# Reading an antibody interface on a DUF1488 protein

The target is a DUF1488 family protein from Burkholderiales, possibly a single domain of it. The binder is an antibody Fv.

Target sequence: MQFEECTEGPFRIYAGAVEAPLGEGYIAALVVRRIDDGTPRGAETFRDESLACGYRWGTARDAQFYAMRRARQIINRELSTNP

Starting Fv: VH: EVQLVESGGGLVQPGGSLRLSCAASGFTLSDYVMHWVRQATGKGLEWVSGIFDEDLIVYPDSVKGRFTISRENAKNSLYLQMNSLRAGDTAVYYCAREILEGFYQAHGMGVWGQGTTVTVSS VL: DIQMTQSPSTLSASVGDRVTITCRASQSVSYYLAWYQQKPGKAPKLLIYKADNLESGVPSRFSGSGSGTEFTLTISSLQPDDFATYYCKQAKRGITFGQGTKVEIK

The predicted pose of the binder on its target:
């Protein structure tokens, strides 16, 4: 599994790519943790290891970019509602 | 009140085209994963398209290349353009919205329209 | 590509019965499984998502279990409102519905 990690406000984002079976490309995966909830490592607030019902990207980079963009969209809506 | 209302169904000849519409009210359509699902008379449910993000659209092989899902944010509406129609496309077509857990999709279609009927016949 | 097979295709039951419907996937769908109820002439209604999460407003007599390739919908004590057709649906790779299970009055 390949993933990119970054922090956005109170969230830690893990945006990754999982190689699909039979060399069919890559599946985007996303984990988001909230790090301001008082726990040592934060709490998982979102996990989806088959984003967009398992859509196959041609490269791991494209899958990671999609996962990261999706995470930021979701986080922006959550922060504007629950600052 | 959250509501989806489909329209645009009708009778069309094989090889013809038809555009279905789904008007959303009570929520912002672009905030949700949206789907089209069809059901032939006396048969089960078949997924025919999903729009997962502003630019990510998915089709099963049975309609890929023939059907196009789109949305128009200004009208809060979802569309299905169906080309090269076949008898096997005859069905009731439903528009459906995925549920959310927080602001995240949760892989369940929680809101459905009433459906619109498409009949492909000579 | 992922086939979803439900069993039984039809079952007859009485009010108060415990009803169990099985859904089997041709390959693992992890927890990406939902259950829907449909009555004649109506749109489907979501019951269970992510294998075992009860949708808001759905009676607690409905429950889901399983992961991977085998899933179960259980109605602990069948009520008159529960006579309907039930569909499972996977969302791990594309979206595929099972063929349906019709629950009829005995």
């Amino acid at each position: 599994m390949q993933f990119e990690e970054c922090t956005e406000g109170p969230f830690r984002i893990y945006a990754g790519a999982v190689e699909a079976p039979l060399g069919e490309g890559y599946i985007a995966a996303l984990v988001v943790r909230r790090i301001d909830d008082g726990t040592p490592r934060g709490a998982e607030t979102f996990r989806d290891e088959s984003l967009a019902c398992g859509y196959r990207w041609g490269t791991a980079r494209d899958a990671q970019f999609y996962a990261m963009r999706r995470a930021r969209q979701i986080i922006n809506r959550e922060l504007s509602t629950n600052p | 009140e959250v509501q989806l209302v489909e329209s645009g169904g009708g009778l069309v000849q094989p090889g013809g085209s038809l555009r279905l519409s789904c008007a959303a009210s009570g929520f912002t359509l672009s905030d949700y994963v949206m789907h089209w699902v069809r059901q032939a008379t006396g048969k089960g449910l078949e997924w025919v398209s999903g729009i997962f993000d502003e630019d990510l659209i998915v089709y099963p092989d049975s309609v890929k290349g023939r059907f196009t899902i789109s949305r128009e944010n200004a009208k809060n509406s979802l569309y299905l353009q169906m080309n090269s129609l076949r008898a096997g496309d005859t069905a009731v077509y439903y528009c459906a919205r995925e549920i959310l857990e927080g602001f995240y999709q949760a892989h369940g279609m929680g809101v459905w329209g009433q459906g619109t009927t498409v009949t492909v016949s000579s | 590509d992922i086939q979803m097979t439900q069993s039984p295709s039809t079952l007859s039951a009485s009010v108060g019965d415990r009803v169990t419907i099985t859904c089997r996937a041709s390959q693992s769908v992890s927890y990406y499984l939902a259950w829907y109820q449909q009555k004649p002439g109506k749109a489907p209604k979501l019951l269970i998502y992510k294998a075992d999460n009860l949708e808001s407003g759905v009676p607690s007599r409905f429950s889901g279990s399983g992961s991977g390739t085998e899933f179960t919908l259980t109605i602990s004590s069948l009520q008159p409102d529960d006579f309907a057709t039930y569909y499972c649906k996977q969302a791990k790779r594309g979206i595929t519905f099972g063929q349906g299970t019709k629950v009829e009055i005995k």

The site spans an arginine-rich helix (Tyr66 to Glu78), a strand (Thr45 to Asp48), the following loop (Glu49 to Trp57) and a separate loop bearing Glu24. Binder residues carry H: or L: for the heavy or light chain, numbered sequentially along each, while target residues have no prefix.

Every structure here, and every gain, loss or tie, is a computed estimate rather than a measurement. Each mutant is built on and compared with the baseline, the best design so far.

## H:D53R

Problem: H:Asp53 in CDR-H2 rests against Tyr66 and forms salt bridges with Arg69 and Arg70. What happens when its charge is reversed?

Solution: The modelled interaction gets weaker. The arginine hydrogen-bonds to Tyr66 through its backbone and leans on Arg70, but sits near the like charges of Arg70 and Arg77. Losing the salt bridges is the likely cost.

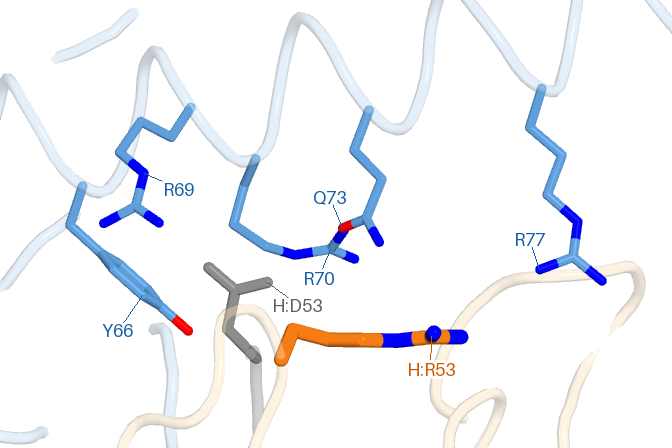
H:D53R near Tyr66, Arg69, Arg70 and Arg77, with the old side chain gray, the new one orange and target residues blue. Here and below, any dashes link polar atoms that lie close in one sampled model; the text goes by what most predictions agree on, which may be fewer bonds.

## L:R93A

Problem: L:Arg93 in CDR-L3 pairs with Glu24, yet also lies against the positively charged Arg56. How does alanine compare?

Solution: It underperforms in silico. Alanine only grazes Cys53, suggesting that the salt bridge and packing outweigh any repulsion from Arg56.

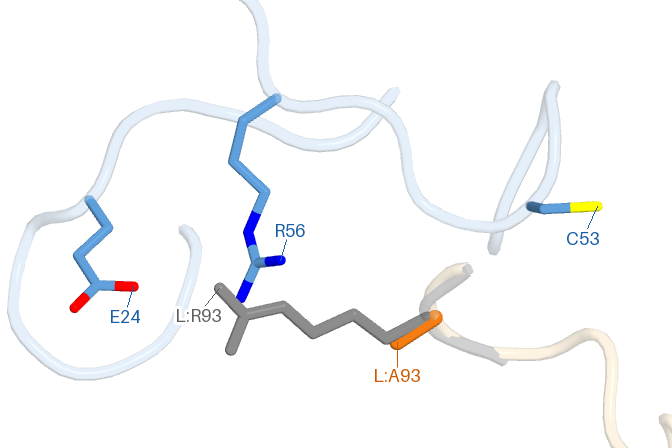
L:R93A with Glu24, Cys53 and Arg56.

## L:Y32F

Problem: L:Tyr32 in CDR-L1 hydrogen-bonds to Asp48 and the Glu49 backbone while touching Ser50. What does removing its hydroxyl do?

Solution: The mutation is predicted to be deleterious. No reliable binding pose emerges, so new contacts cannot be described. The hydroxyl's hydrogen bonds plausibly help position the light chain.

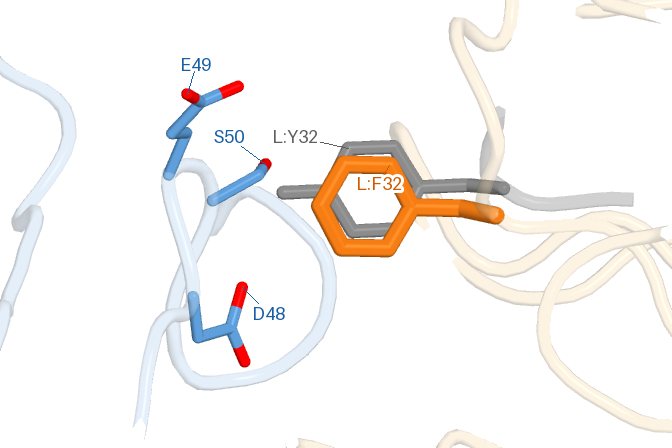
L:Y32F with Asp48, Glu49 and Ser50.

## L:K92A

Problem: L:Lys92 in CDR-L3 touches Ser50 and hydrogen-bonds to it through its own backbone. What follows from trimming it to alanine?

Solution: The mutant outperforms in silico and becomes the baseline. The backbone now bonds to Arg56, while L:Ala91 gains contact with Cys53 and H:His107 with Asp48. A smaller side chain may let CDR-L3 settle more snugly against the target loop.

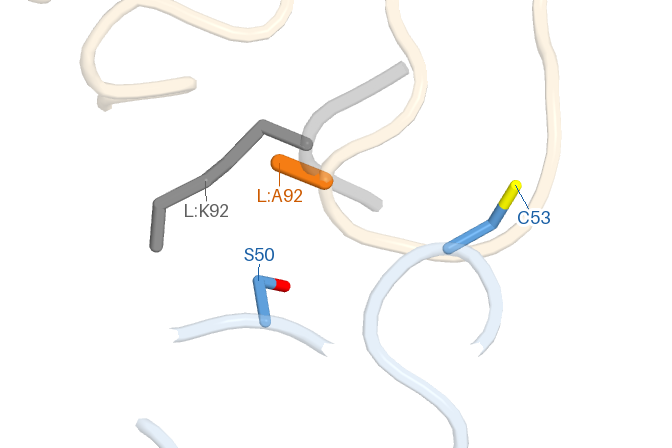
L:K92A with Ser50 and Cys53.

## L:R93Q

Problem: L:Arg93 still pairs with Glu24 and lies along Arg56. How does a long, neutral glutamine fare here?

Solution: The calculation disfavors it. Glutamine keeps the Arg56 contact but not the salt bridge, and other contacts fade, including that of L:Ala91 with Cys53. Both alanine and glutamine fall short, which points to the positive charge as the useful feature.

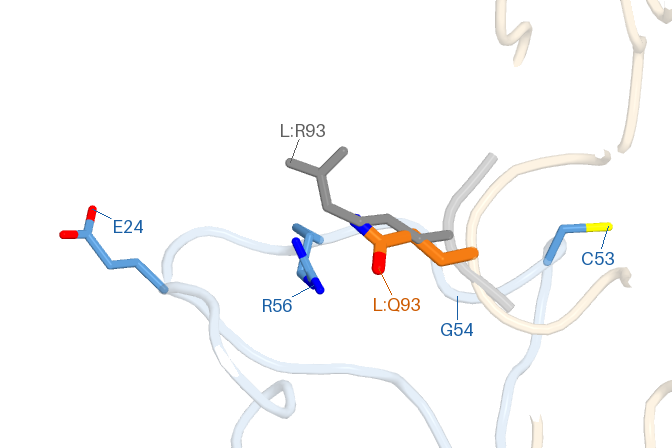
L:R93Q with Glu24, Cys53, Gly54 and Arg56.

## H:A106P

Problem: H:Ala106 in CDR-H3 makes no lasting contact with the target. What is the effect of a backbone-stiffening proline?

Solution: It is predicted to be neutral, and the baseline stands. Proline also stays clear of the target. H:Phe103 picks up contacts with Thr45 and Phe46, without a net benefit.

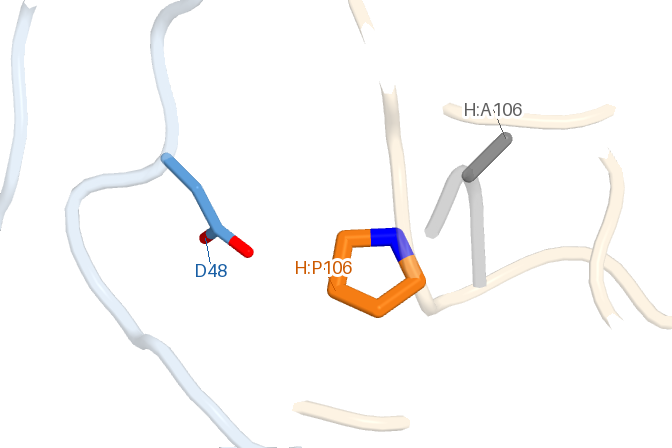
H:A106P with Asp48.

## H:Y32D

Problem: H:Tyr32 in CDR-H1 has no consistent partner on the target. What changes with aspartate?

Solution: The modelled interaction gets stronger, and the mutation is carried forward. H:Asp32 forms a salt bridge with Arg77, although H:Asp53 loses a hydrogen bond to Tyr66. An idle position has gained a charge that complements the helix, which probably explains the result.

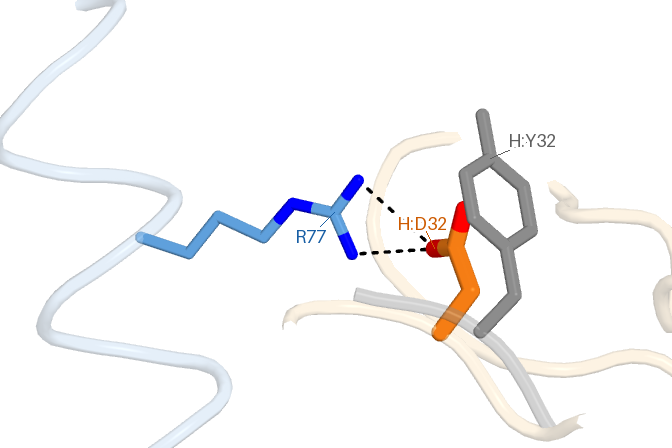
H:Y32D with Arg77.

## H:Y104N and L:A91S

Problem: H:Tyr104 in CDR-H3 hydrogen-bonds to Thr45 and nestles against Thr45, Phe46 and Ile74. L:Ala91 in CDR-L3 touches Cys53. How do asparagine and serine perform together?

Solution: The pair is favored by the calculation, and both join the baseline. H:Asn104 keeps the Phe46 and Ile74 contacts and hydrogen-bonds to Asp48, while L:Ser91 stays against Cys53 and adds a bond from its backbone to Ser50.

Elsewhere, H:Gln105 bonds to the Ala52 backbone and H:Asp53 to Tyr66, but L:Tyr32 lets go of Asp48. The rearranged polar network may account for the gain, though neither mutation can be credited alone.

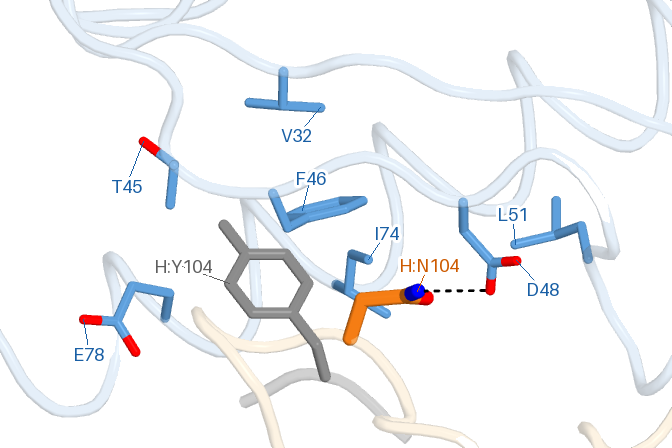
H:Y104N with Thr45, Phe46, Asp48 and Ile74.

## H:D31K and H:V33I

Problem: In CDR-H1, H:Asp31 touches Arg77 and bonds to it through its backbone, while H:Val33 just brushes Arg70. What do lysine and isoleucine bring?

Solution: Together they are expected to hurt. Lysine keeps only the backbone bond, and isoleucine remains marginal to Arg70. The H:Asp55–Arg69 salt bridge and the H:Asn104–Asp48 and H:Asp53–Tyr66 hydrogen bonds disappear. Positive charge beside Arg77 is a plausible cause, but the mutations are not tested separately.

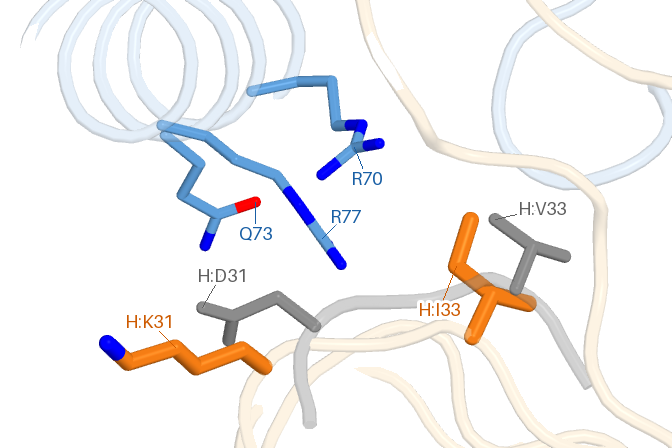
H:D31K and H:V33I with Arg70, Gln73 and Arg77.

## H:E101Y

Problem: H:Glu101 in CDR-H3 lightly skims Thr45 and Phe46. How does an aromatic ring do in its place?

Solution: This mutant underperforms in silico. Tyrosine finds no stable partner. H:Gln105 and H:His107 gain contacts with Asp48 and the Ser50 backbone, respectively, but H:Asp31 releases Arg77 and H:Asp53 loses its Tyr66 bond. The local contacts do not explain the result, so the effect may be indirect.

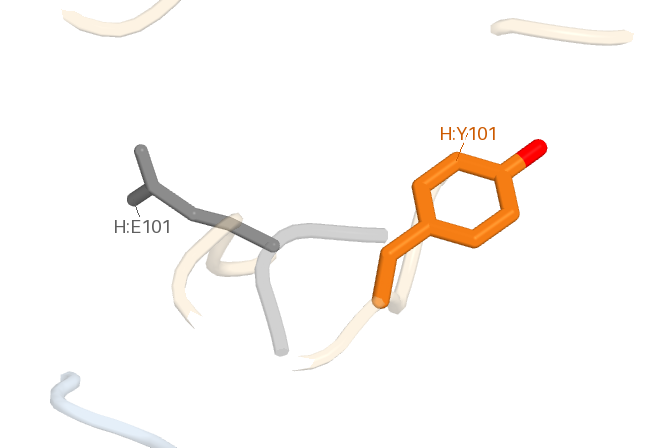
H:E101Y, with no target residue near enough to draw.

## H:D32Y and L:R93Q

Problem: H:Asp32 pairs with Arg77, and L:Arg93 pairs with Glu24 while touching Arg56. What happens with tyrosine restored at the former and glutamine at the latter?

Solution: The combination is predicted to be deleterious. Tyrosine is idle again, and glutamine retains only the Arg56 contact. H:Asp31 takes over a salt bridge to Arg77, apparently without making up the loss. This agrees with the earlier single mutations at both positions.

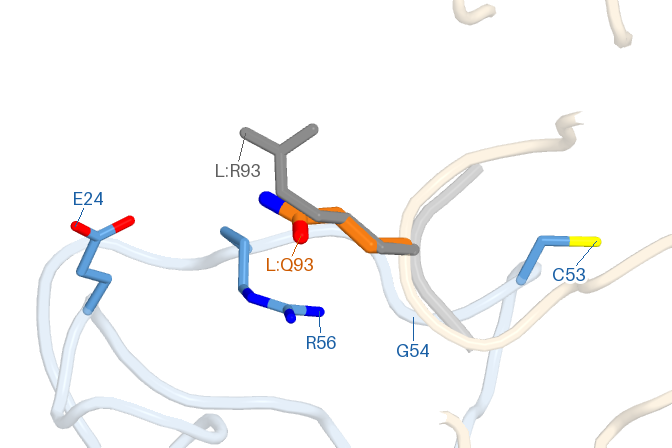
L:R93Q with Glu24, Cys53, Gly54 and Arg56.

## H:H107T

Problem: H:His107 in CDR-H3 hydrogen-bonds to Asp48 and sits against both Asp48 and Ser50. How does threonine, also polar, compare?

Solution: The modelled interaction weakens. Threonine hardly reaches Asp48, and contacts with Tyr66, Arg69 and Arg77 also slip. It is probably too short to do the histidine's job.

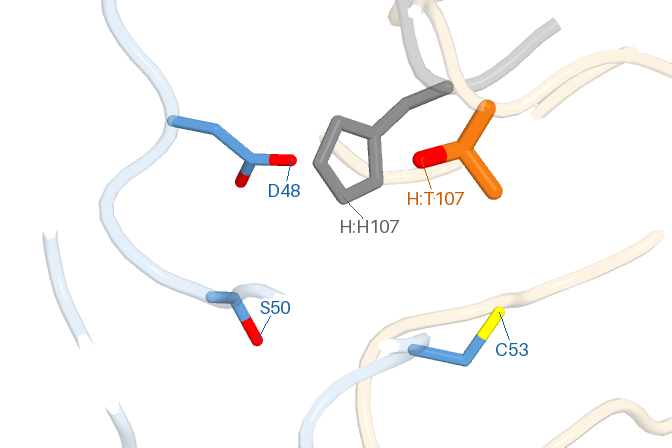
H:H107T with Asp48, Ser50 and Cys53.

## H:F52W

Problem: H:Phe52 in CDR-H2 covers the target's Ala52 and Cys53. What does a larger ring do?

Solution: Tryptophan is disfavored by the calculation. It touches the same residues, while H:Asp53 trades its Tyr66 hydrogen bond for one to Gln73. The H:Asp55–Arg69 salt bridge and the packing of H:His107 against Asp48 are lost. The added bulk seems to shift its neighbours without finding new partners.

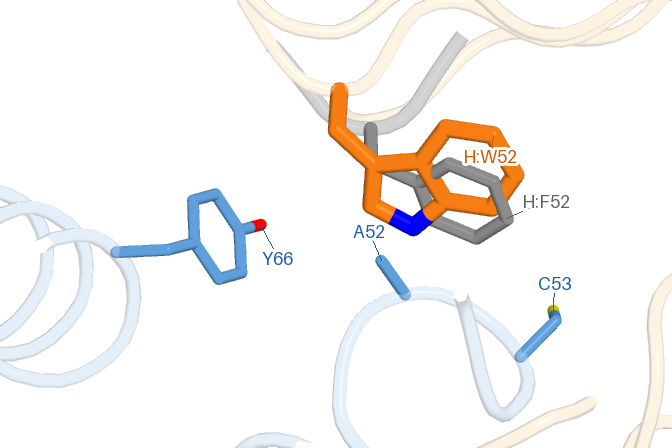
H:F52W with Ala52, Cys53 and Tyr66.

## H:H35G and L:A92K

Problem: H:His35 in CDR-H1 grazes Cys53, and the L:Ala92 backbone bonds to Arg56. What results from glycine at the former and a return to lysine at the latter?

Solution: The modelled interaction gets much weaker. Glycine has no lasting contact. Lysine bonds to the Glu49 backbone and, through its own backbone, to Ser50, while the Arg56 bond and the packing of L:Tyr32 against Glu49 vanish. Undoing L:K92A likely contributes, and glycine may remove support beneath the loops, but their shares are unknown.

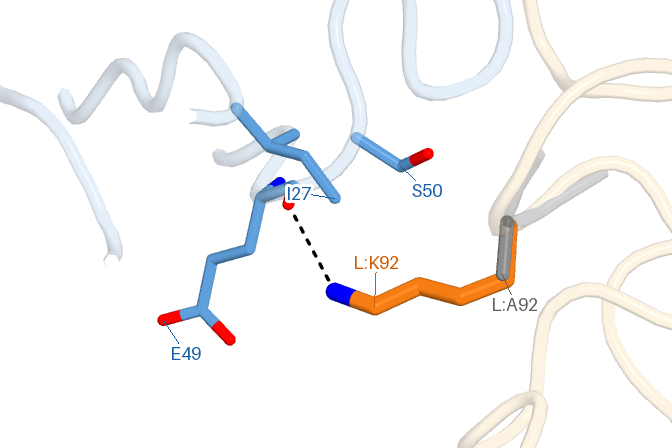
L:A92K with Ile27, Glu49 and Ser50.

## H:D53T

Problem: In this baseline, H:Asp53 touches and hydrogen-bonds to Tyr66 and pairs with Arg69. How does uncharged threonine fare?

Solution: It is predicted to be strongly deleterious. Threonine bonds to Tyr66 and touches Arg70, and H:Glu54 gains contact with Tyr66 and Arg69. However, Arg69 loses its salt bridges to both this position and H:Asp55, and H:Asp31 parts from Arg77. Since arginine also underperforms here, negative charge appears to be what matters.

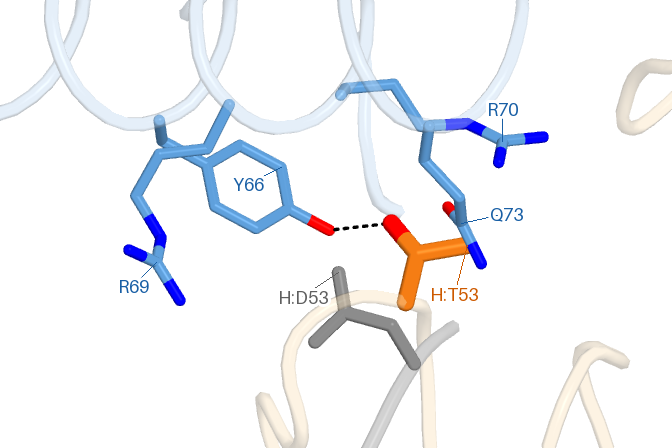
H:D53T with Tyr66, Arg69, Arg70 and Gln73.

## H:S30Y and H:F103V

Problem: H:Ser30 in CDR-H1 has no regular target contact, while H:Phe103 in CDR-H3 rests against Glu78. What comes of enlarging the former and shrinking the latter?

Solution: The mutant underperforms by a wide margin in silico. Tyrosine stays unengaged, valine touches Thr45 instead of Glu78, and H:Gln105 meets Phe46. The H:Asp31 contacts with Arg77 and the H:Asp53 bond to Tyr66 go. Removing the phenylalanine ring may loosen the hold on the helix, though H:S30Y could also be responsible.

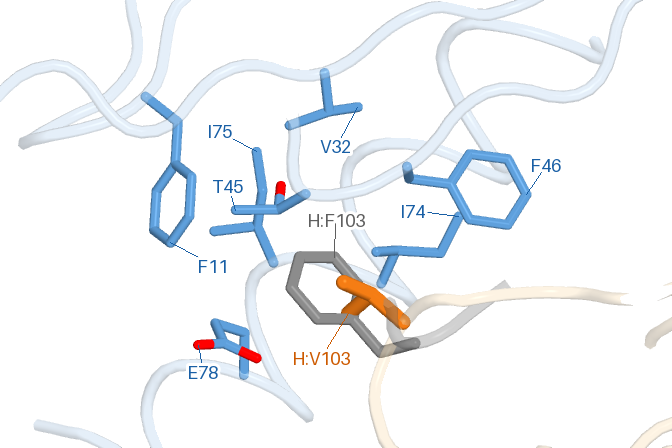
H:F103V with Thr45, Phe46, Ile74 and Glu78.

## H:L56W

Problem: H:Leu56 in CDR-H2 lies against Tyr55 and Tyr66. How does tryptophan suit these aromatic neighbours?

Solution: It is expected to hurt badly. Tryptophan keeps those contacts and adds Trp57, and new contacts appear elsewhere with Gln73, Arg70 and Ser50. These gains do not explain the outcome, though strain from fitting the large ring is one possibility.

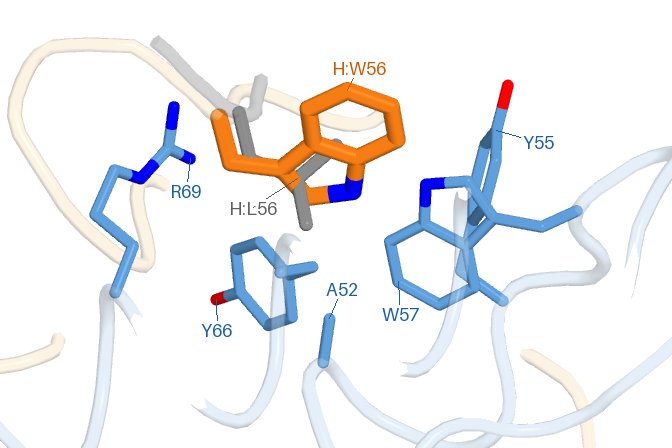
H:L56W with Tyr55, Trp57 and Tyr66.

## The resulting design

The best design carries H:Y32D, H:Y104N, L:A91S and L:K92A. It far outperforms the starting Fv in silico and has a confidently predicted interface, although actual binding is unknown.

Final Fv: VH: EVQLVESGGGLVQPGGSLRLSCAASGFTLSDDVMHWVRQATGKGLEWVSGIFDEDLIVYPDSVKGRFTISRENAKNSLYLQMNSLRAGDTAVYYCAREILEGFNQAHGMGVWGQGTTVTVSS VL: DIQMTQSPSTLSASVGDRVTITCRASQSVSYYLAWYQQKPGKAPKLLIYKADNLESGVPSRFSGSGSGTEFTLTISSLQPDDFATYYCKQSARGITFGQGTKVEIK

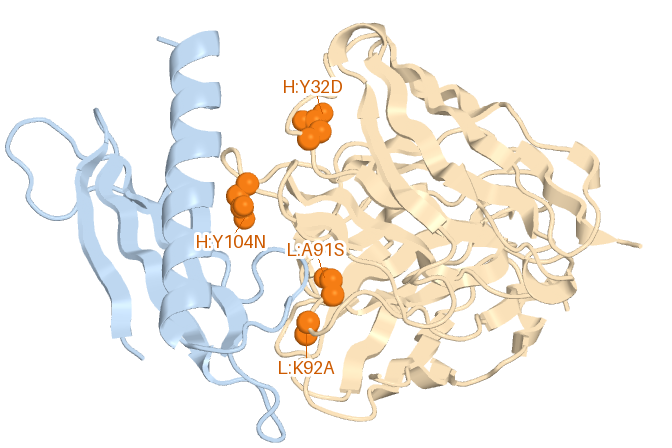
The final complex, with the target pale blue, the binder pale orange and side chains that differ from the start as orange spheres.

## What this target wants from a binder

Along the helix, the predictions favor acidic side chains: H:Asp32 facing Arg77, and H:Asp53 facing Arg69 alongside H:Asp55. Near Glu24, they favor the positive charge of L:Arg93.

Around Asp48 to Ser50, they favor hydrogen-bond donors with enough reach, namely H:His107 and L:Tyr32. H:Asn104 and L:Ser91 are favored as a pair. A small residue is preferred at L:92, in a loop where L:Gly94 and L:Ile95 meet Cys53.

For packing, the calculations prefer H:Phe52 over Ala52 and Cys53, and H:Leu56 against Tyr55 and Tyr66, to tryptophan at either position. Support for keeping H:Asp31 and H:Phe103 is less direct, coming from double mutants.

The predictions argue against removing the charges at H:32, H:53 and L:93, dropping the L:Tyr32 hydroxyl, shortening H:His107, or adding bulk merely to gain contacts.